# Minibinder substitutions against a bacterial GYD domain-containing protein

Target sequence: MSTYILFGTYSQDALKKISPRRTAGAAALIKKHGGELKAGYALLGKVDIILIADFPDNAKAMKASIELTRQLGIGFQTAPAVSVEFFDNMMS

Starting binder, an 85-residue minibinder: SRADEALSMIFLLYARGATPKRERRLRELLGRMSAEELREAIAELRAMLAGEEEYAAEDDDEEDREFRAYLRAQIRLVERAAGRR

Predicted structure:
Amino acid sequence: MSTYILFGTYSQDALKKISPRRTAGAAALIKKHGGELKAGYALLGKVDIILIADFPDNAKAMKASIELTRQLGIGFQTAPAVSVEFFDNMMS
Amino acid sequence: SRADEALSMIFLLYARGATPKRERRLRELLGRMSAEELREAIAELRAMLAGEEEYAAEDDDEEDREFRAYLRAQIRLVERAAGRR
Repeated sequence: MSTYILFGTYSQDALKKISPRRTAGAAALIKKHGGELKAGYALLGKVDIILIADFPDNAKAMKASIELTRQLGIGFQTAPAVSVEFFDNMMS
Repeated sequence: SRADEALSMIFLLYARGATPKRERRLRELLGRMSAEELREAIAELRAMLAGEEEYAAEDDDEEDREFRAYLRAQIRLVERAAGRR
């Protein structure tokens, strides 16, 4: 399992339907693709939401990102991530 | 809304796992919902199921089939609650 950050921007249609139900739906779709939703945050800025999730590999993360985009109308861009602590230790 | 709350519970049961407590809480909420609220929840579950069927036409595996089966089971559960109104 590796950590991924999904950066989401709402479509105009998705803005009309913001609700806790969407986060729960995202968690279910992430689980369907072998992942686990760890956290989510609504943001002030160009990116509207981030989801932090674990997936077994890049292929599962990509499939989940594509399906979330199609089902939820939120444009997700997804990046693999490590903690700052892990990154710092790797560079020392 | 109660429909959004019920949908949240249904999705989290799948994502986090069912327990007798979580299932009981869902049944209790469904029992308090109006026929209109239950129809709203059914409509949203069917919309999600339709999206899953479109996805499956392109690439389908066991997890996709299991999730669709889960959605169908949840639709039947909510329909049963609506029929008792």

Every complex described here is a computed model, and every binding outcome is a prediction rather than a measurement.

## Y14V

Y14, on the binder's first helix, lies against target A28, K31 and K32. With valine here, predicted affinity falls sharply, and the variant cannot be placed on the target with confidence. A short, branched side chain probably fails to span the alanine and lysine stems that the ring covers. The starting design remains the running best.

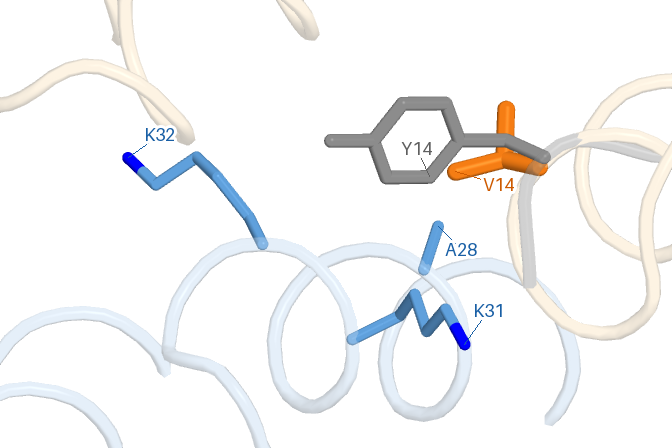
Y14V laid onto the earlier design's pose, with the old side chain in gray, the new one in orange and target A28, K31 and K32 in blue. In every panel, a dashed line is a polar contact in that particular model; a bond that most other predictions lack is treated as absent in the text.

## E63M

Binder E63, on helix 4, only grazes target K32. Methionine is predicted to weaken binding greatly, and it is dropped. The model yields no reliable pose, and so faint an original contact does not explain so large a loss.

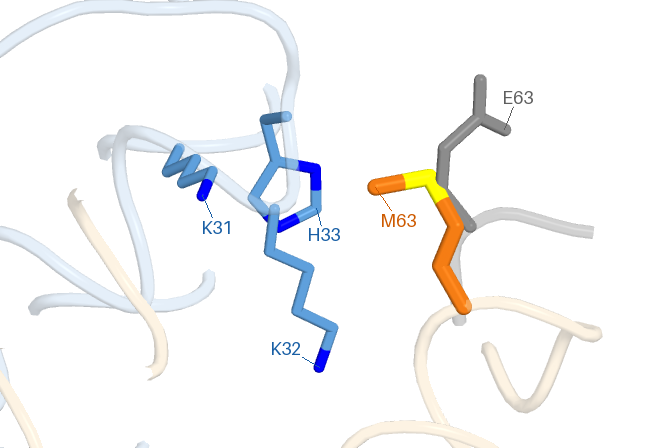
E63M with target K31, K32 and H33.

## E58K

E58, on binder helix 3, forms a salt bridge with target R70. Predicted binding is much reduced by lysine, and no trustworthy pose emerges. The likely cause is that the charge reversal puts a positive group beside the arginine, turning attraction into repulsion. The running best is unchanged.

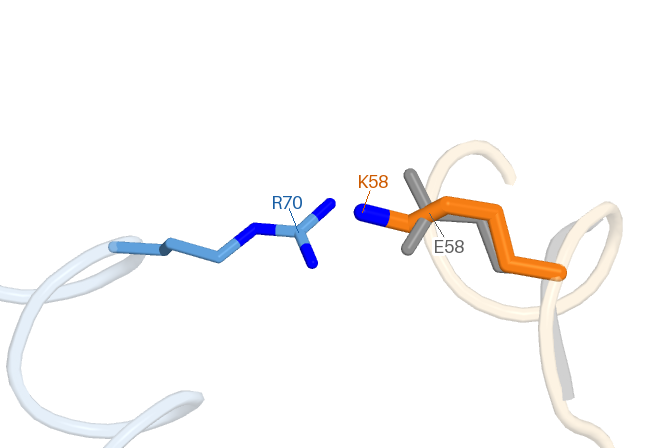
E58K laid onto the earlier design's pose, with target R70.

## E63A

This design returns to binder E63 and its marginal contact with target K32. With alanine, predicted affinity rises, and the design becomes the running best. A63 also just brushes K32, while binder E58 loses its salt bridge to target R70 in this model, so the contacts do not account for the gain. Given the methionine result, a small, helix-favoring residue may simply fit this edge better than a long one.

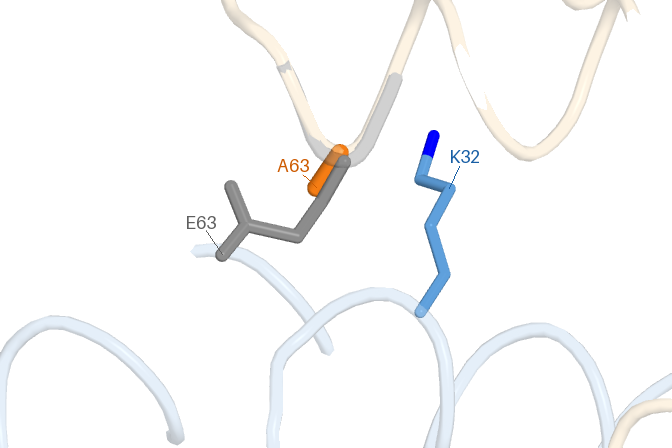
E63A with target K32.

## Y55W

Y55, on binder helix 3, rests against target H33 and E67. Tryptophan is predicted to strengthen binding and is carried forward. W55 keeps both contacts and extends to target K63 and I66, although binder F67 loses touch with target L29. The larger ring system probably buries more of this patch, including the hydrophobic isoleucine.

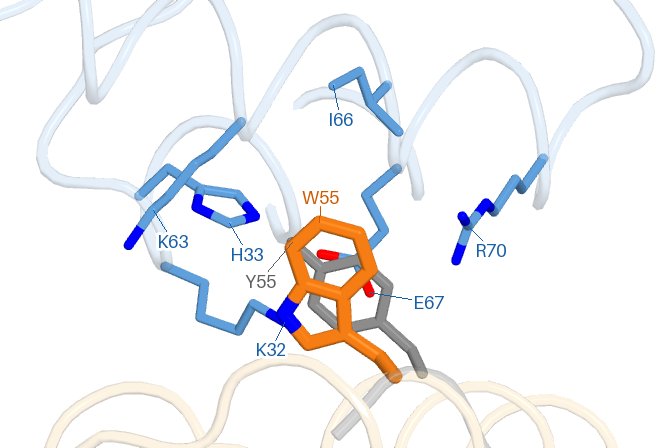
Y55W with target K32, H33, K63, I66, E67 and R70.

## L7I/M48F

Binder L7, on helix 1, leans on target R21, and binder M48, on helix 3, contacts target L29. Predicted binding is improved by the pair, and both substitutions join the running best. I7 still lies along R21. F48 keeps L29 and adds target Q71, through both packing and a backbone hydrogen bond. The rigid ring may fill this space better than methionine, but neither substitution is tested alone, so the credit cannot be divided.

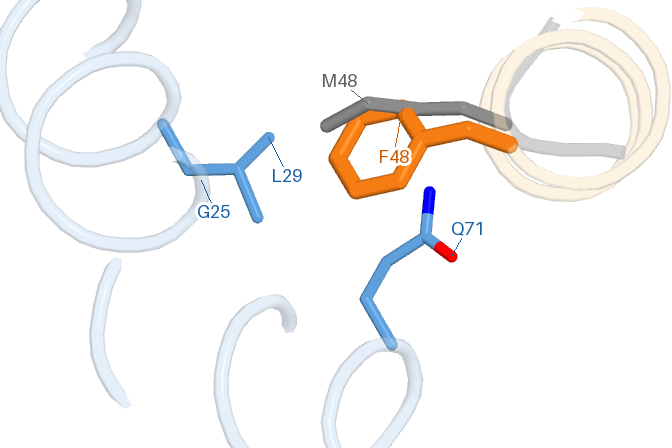
M48F with target G25, L29 and Q71.

## Y14F

Here binder Y14, which covers target A28, K31 and K32, loses only its hydroxyl. Predicted affinity is essentially unchanged, and the running best keeps tyrosine. F14 touches the same residues. Set beside the valine result, this suggests that the ring does the work and the hydroxyl is dispensable.

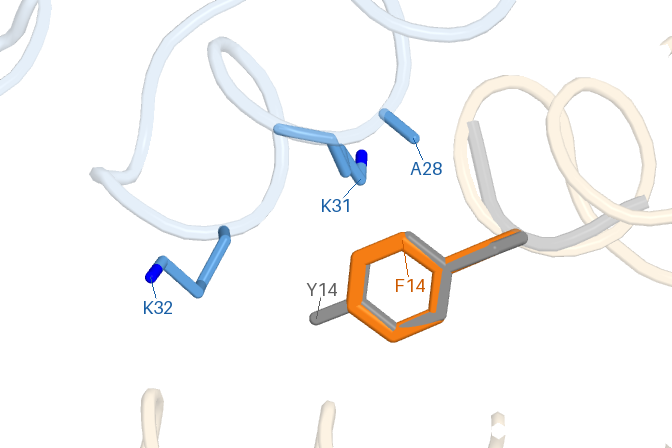
Y14F with target A28, K31 and K32.

## F48L/A63Q

Binder F48 contacts target L29 and Q71, while binder A63 sits at the fringe of target K32. Together the substitutions are predicted to weaken binding, and neither is kept.

L48 gives up both partners and only skims target R21, and binder E52 loses its hydrogen bond to Q71. Q63 settles against K32 and hydrogen-bonds to target K60. Binder D61 gains a salt bridge to K60, and binder D4 gains packing against R21. These additions apparently fail to make up for the losses around L29 and Q71, though a longer side chain at binder position 63 could also carry a cost.

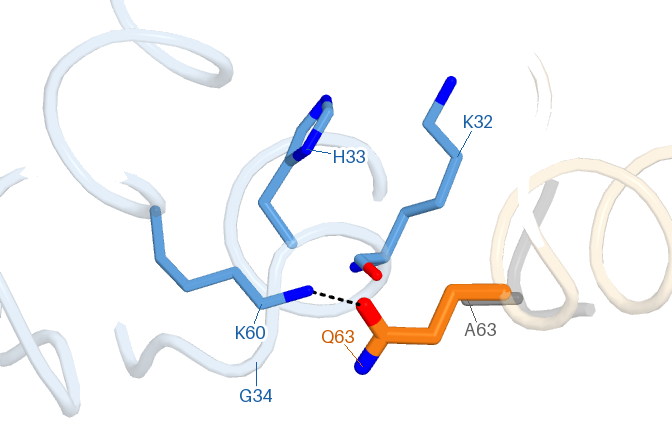
A63Q with target K32, H33, G34 and K60.

## F11T

F11, on binder helix 1, lies across target A24, G25 and A28. Predicted affinity falls with threonine, so phenylalanine stays. T11 reaches the same residues. Binder F48 picks up target G25, and its backbone hydrogen bond to target Q71 gives way to one from binder G51. Alanine and glycine leave a shallow, nonpolar surface, which a small polar side chain probably covers less well than a broad ring.

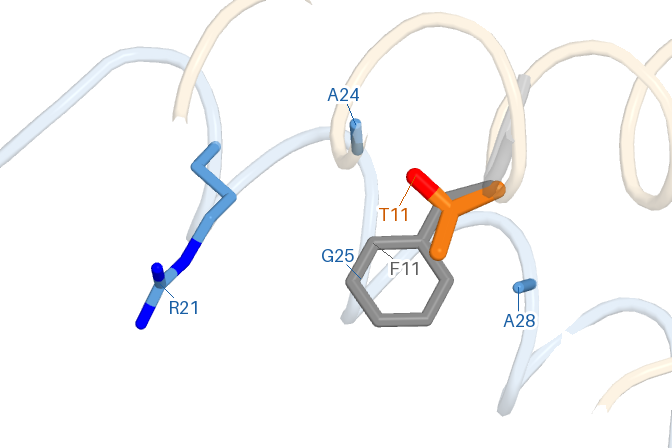
F11T with target R21, A24, G25 and A28.

## L12K

Binder L12, on helix 1, touches target A24. Lysine leaves predicted binding about the same and is not adopted. K12 retains the contact, presumably using its hydrocarbon stem while the charged tip stays in solvent.

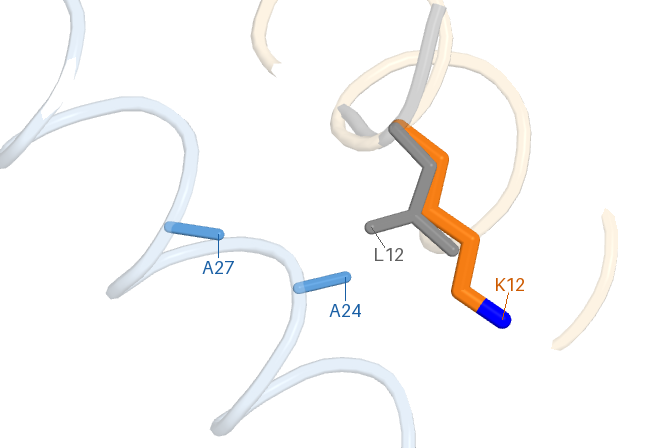
L12K with target A24 and A27.

## E54D

E54, on binder helix 3, has no consistent partner on the target. Shortening it to aspartate makes no appreciable difference to predicted affinity, and the running best stands. D54 also lacks a lasting contact, as expected for a position that contributes little to the interface.

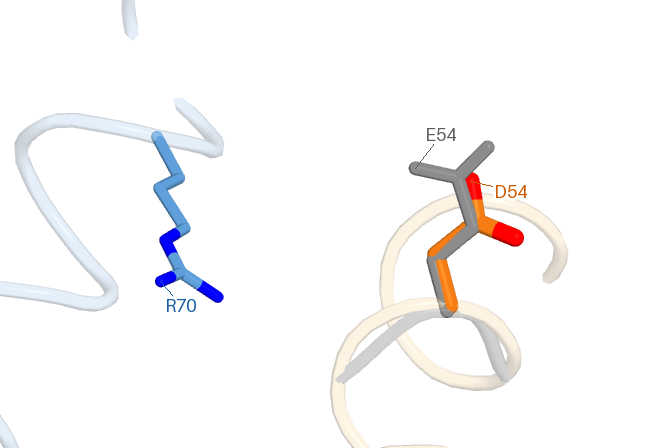
E54D with target R70.

## F11N

This design again replaces binder F11, the ring over target A24, G25 and A28. Predicted binding is reduced, and asparagine is set aside. N11 still contacts that patch and binder D4 gains packing against target R21, but binder F48 loses its backbone hydrogen bond to target Q71. As with threonine, touching the same residues seems to be no substitute for covering them with a large nonpolar face.

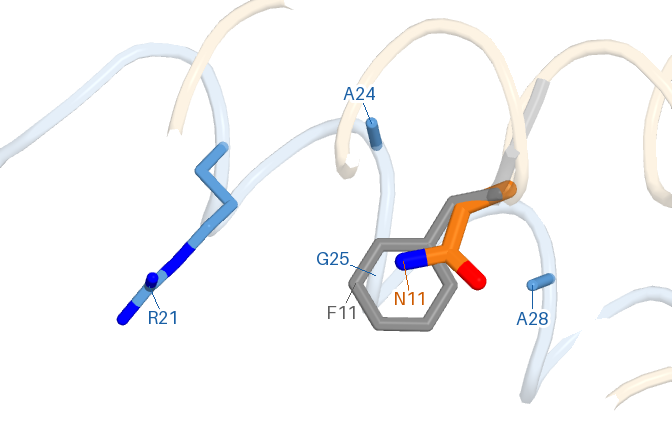
F11N with target R21, A24, G25 and A28.

## I7Y/W55N

In the running best, binder I7 lies along target R21, and binder W55 spans target H33, I66 and E67. Predicted affinity falls when both are replaced, so the pair is discarded.

Y7 stays on R21, but N55 leaves the tryptophan's patch and touches only target R70. The binder's E58 and D59 lose their salt bridges to target R70 and K63, respectively. New contacts form between binder D64 and target K63, binder D4 and target R21, and binder F48 and target G25. Losing the large ring is a plausible cause, consistent with Y55W, although a contribution from I7Y cannot be excluded.

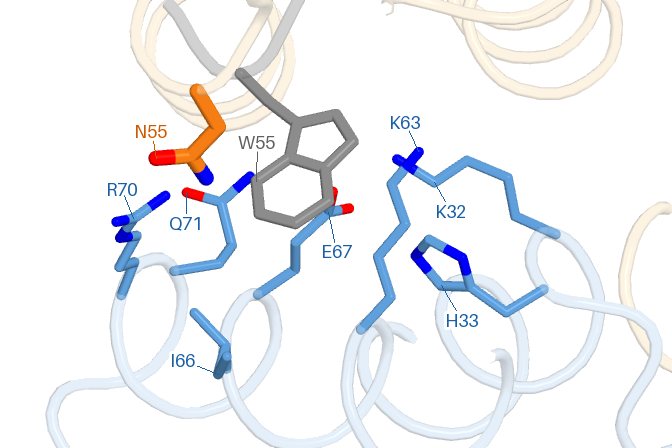
W55N with target K32, H33, K63, I66, E67, R70 and Q71.

## G51S

G51, on binder helix 3, makes only slight contact with target Q71. With serine, predicted binding holds roughly level, and glycine is retained. S51 is just as peripheral. Binder W55 gains contact with target R70 while binder F48 loses its backbone hydrogen bond to Q71, and these small shifts may offset each other.

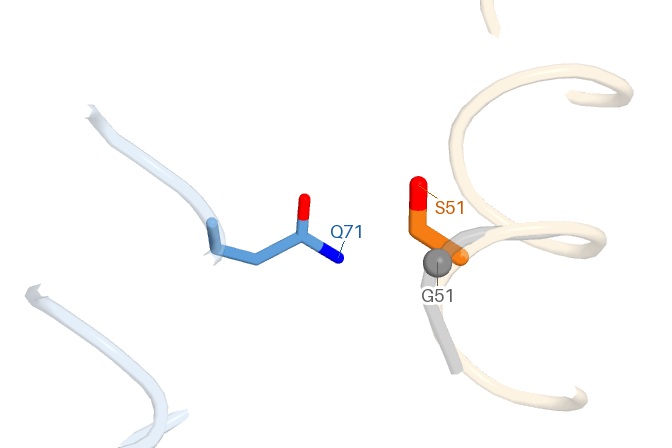
G51S with target Q71.

## E44S

Binder E44, on helix 3, both rests against target R21 and forms a salt bridge with it. Predicted affinity hardly moves with serine, and the running best keeps glutamate. S44 hydrogen-bonds to the arginine instead. That bond, together with the salt bridge from binder D4, may be enough to satisfy R21.

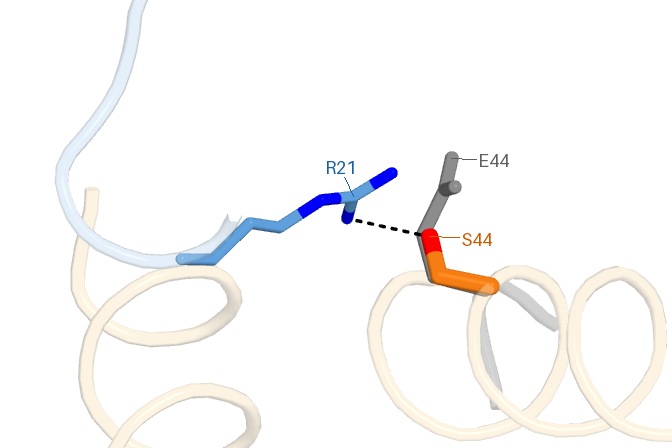
E44S with target R21.

## D4E

D4, near the start of binder helix 1, makes the other salt bridge to target R21. Glutamate is predicted to leave binding much as it is, and it is not carried forward. E4 preserves the bridge and adds a hydrogen bond to target S19, while binder E44 no longer packs against R21. Either acid appears to serve, perhaps because an exposed hydrogen bond gains little over one made with water.

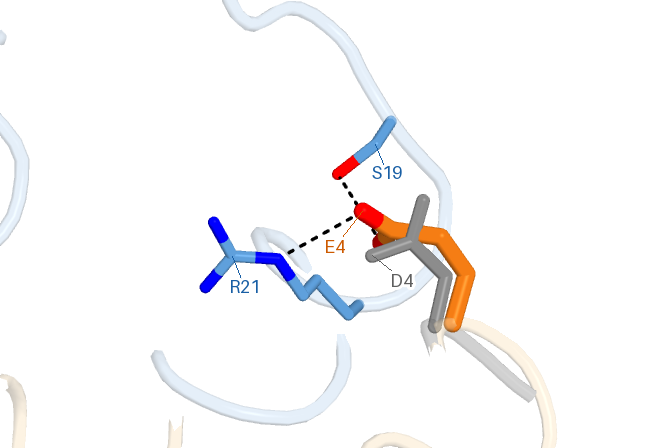
D4E with target S19 and R21.

## D64Q/F67D

On binder helix 4, D64 lies against target K32 and forms a salt bridge with it, while also sitting near the like-charged target E67. Binder F67 contacts target A28 and K32. The pair is predicted to weaken binding severely and is not kept. No dependable pose is found. Removing the salt bridge and putting a charge where a ring met nonpolar surface could each be damaging, and their effects cannot be separated here.

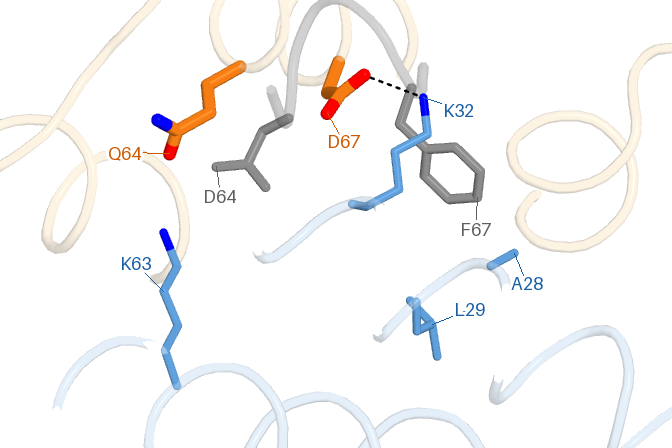
D64Q/F67D with target A28, L29, K32 and K63.

## The final design

The best design overall carries L7I/M48F/Y55W/E63A. Its predicted binding is greatly improved over the starting design, and its interface is modeled with confidence, with the salt bridge from binder E58 to target R70 present again.

Final sequence: SRADEAISMIFLLYARGATPKRERRLRELLGRMSAEELREAIAELRAFLAGEEEWAAEDDDEADREFRAYLRAQIRLVERAAGRR

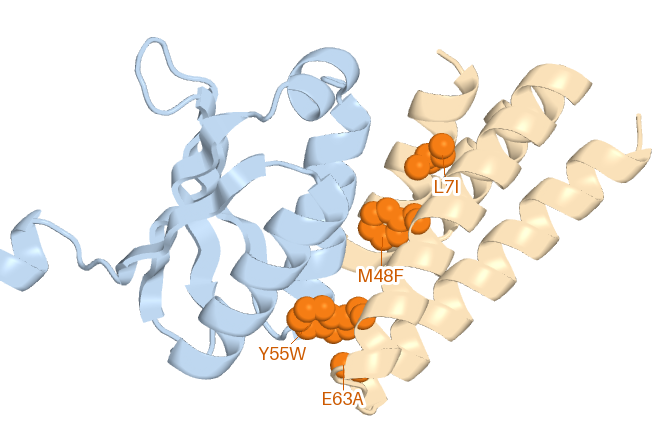
The whole final complex, with the target in pale blue, the binder in pale orange and the side chains that differ from the start as orange spheres.

## What this target wants from a binder

The predictions favor aromatic side chains laid over the target's helical surface. Binder position 11 prefers phenylalanine over the small target residues A24, G25 and A28. Position 14 accepts either tyrosine or phenylalanine against target A28, K31 and K32, and position 55 does best with tryptophan on target H33, I66 and E67. Phenylalanines at binder positions 48, by target L29 and Q71, and 67, by target A28 and K32, also look valuable, though that evidence comes only from paired substitutions.

Around these rings, the models favor acids facing the target's basic residues: binder E58 toward R70, D59 toward K63, E52 and D64 toward K32, and D4 or E4 toward R21. Of the residues tried at binder position 63, alanine fares best. Binder positions 12, 44, 51 and 54 tolerate the substitutions tested, without a predicted gain.

The changes to avoid, according to the predictions, are small or polar replacements for the interface rings, a positive charge at binder position 58 and methionine at binder position 63.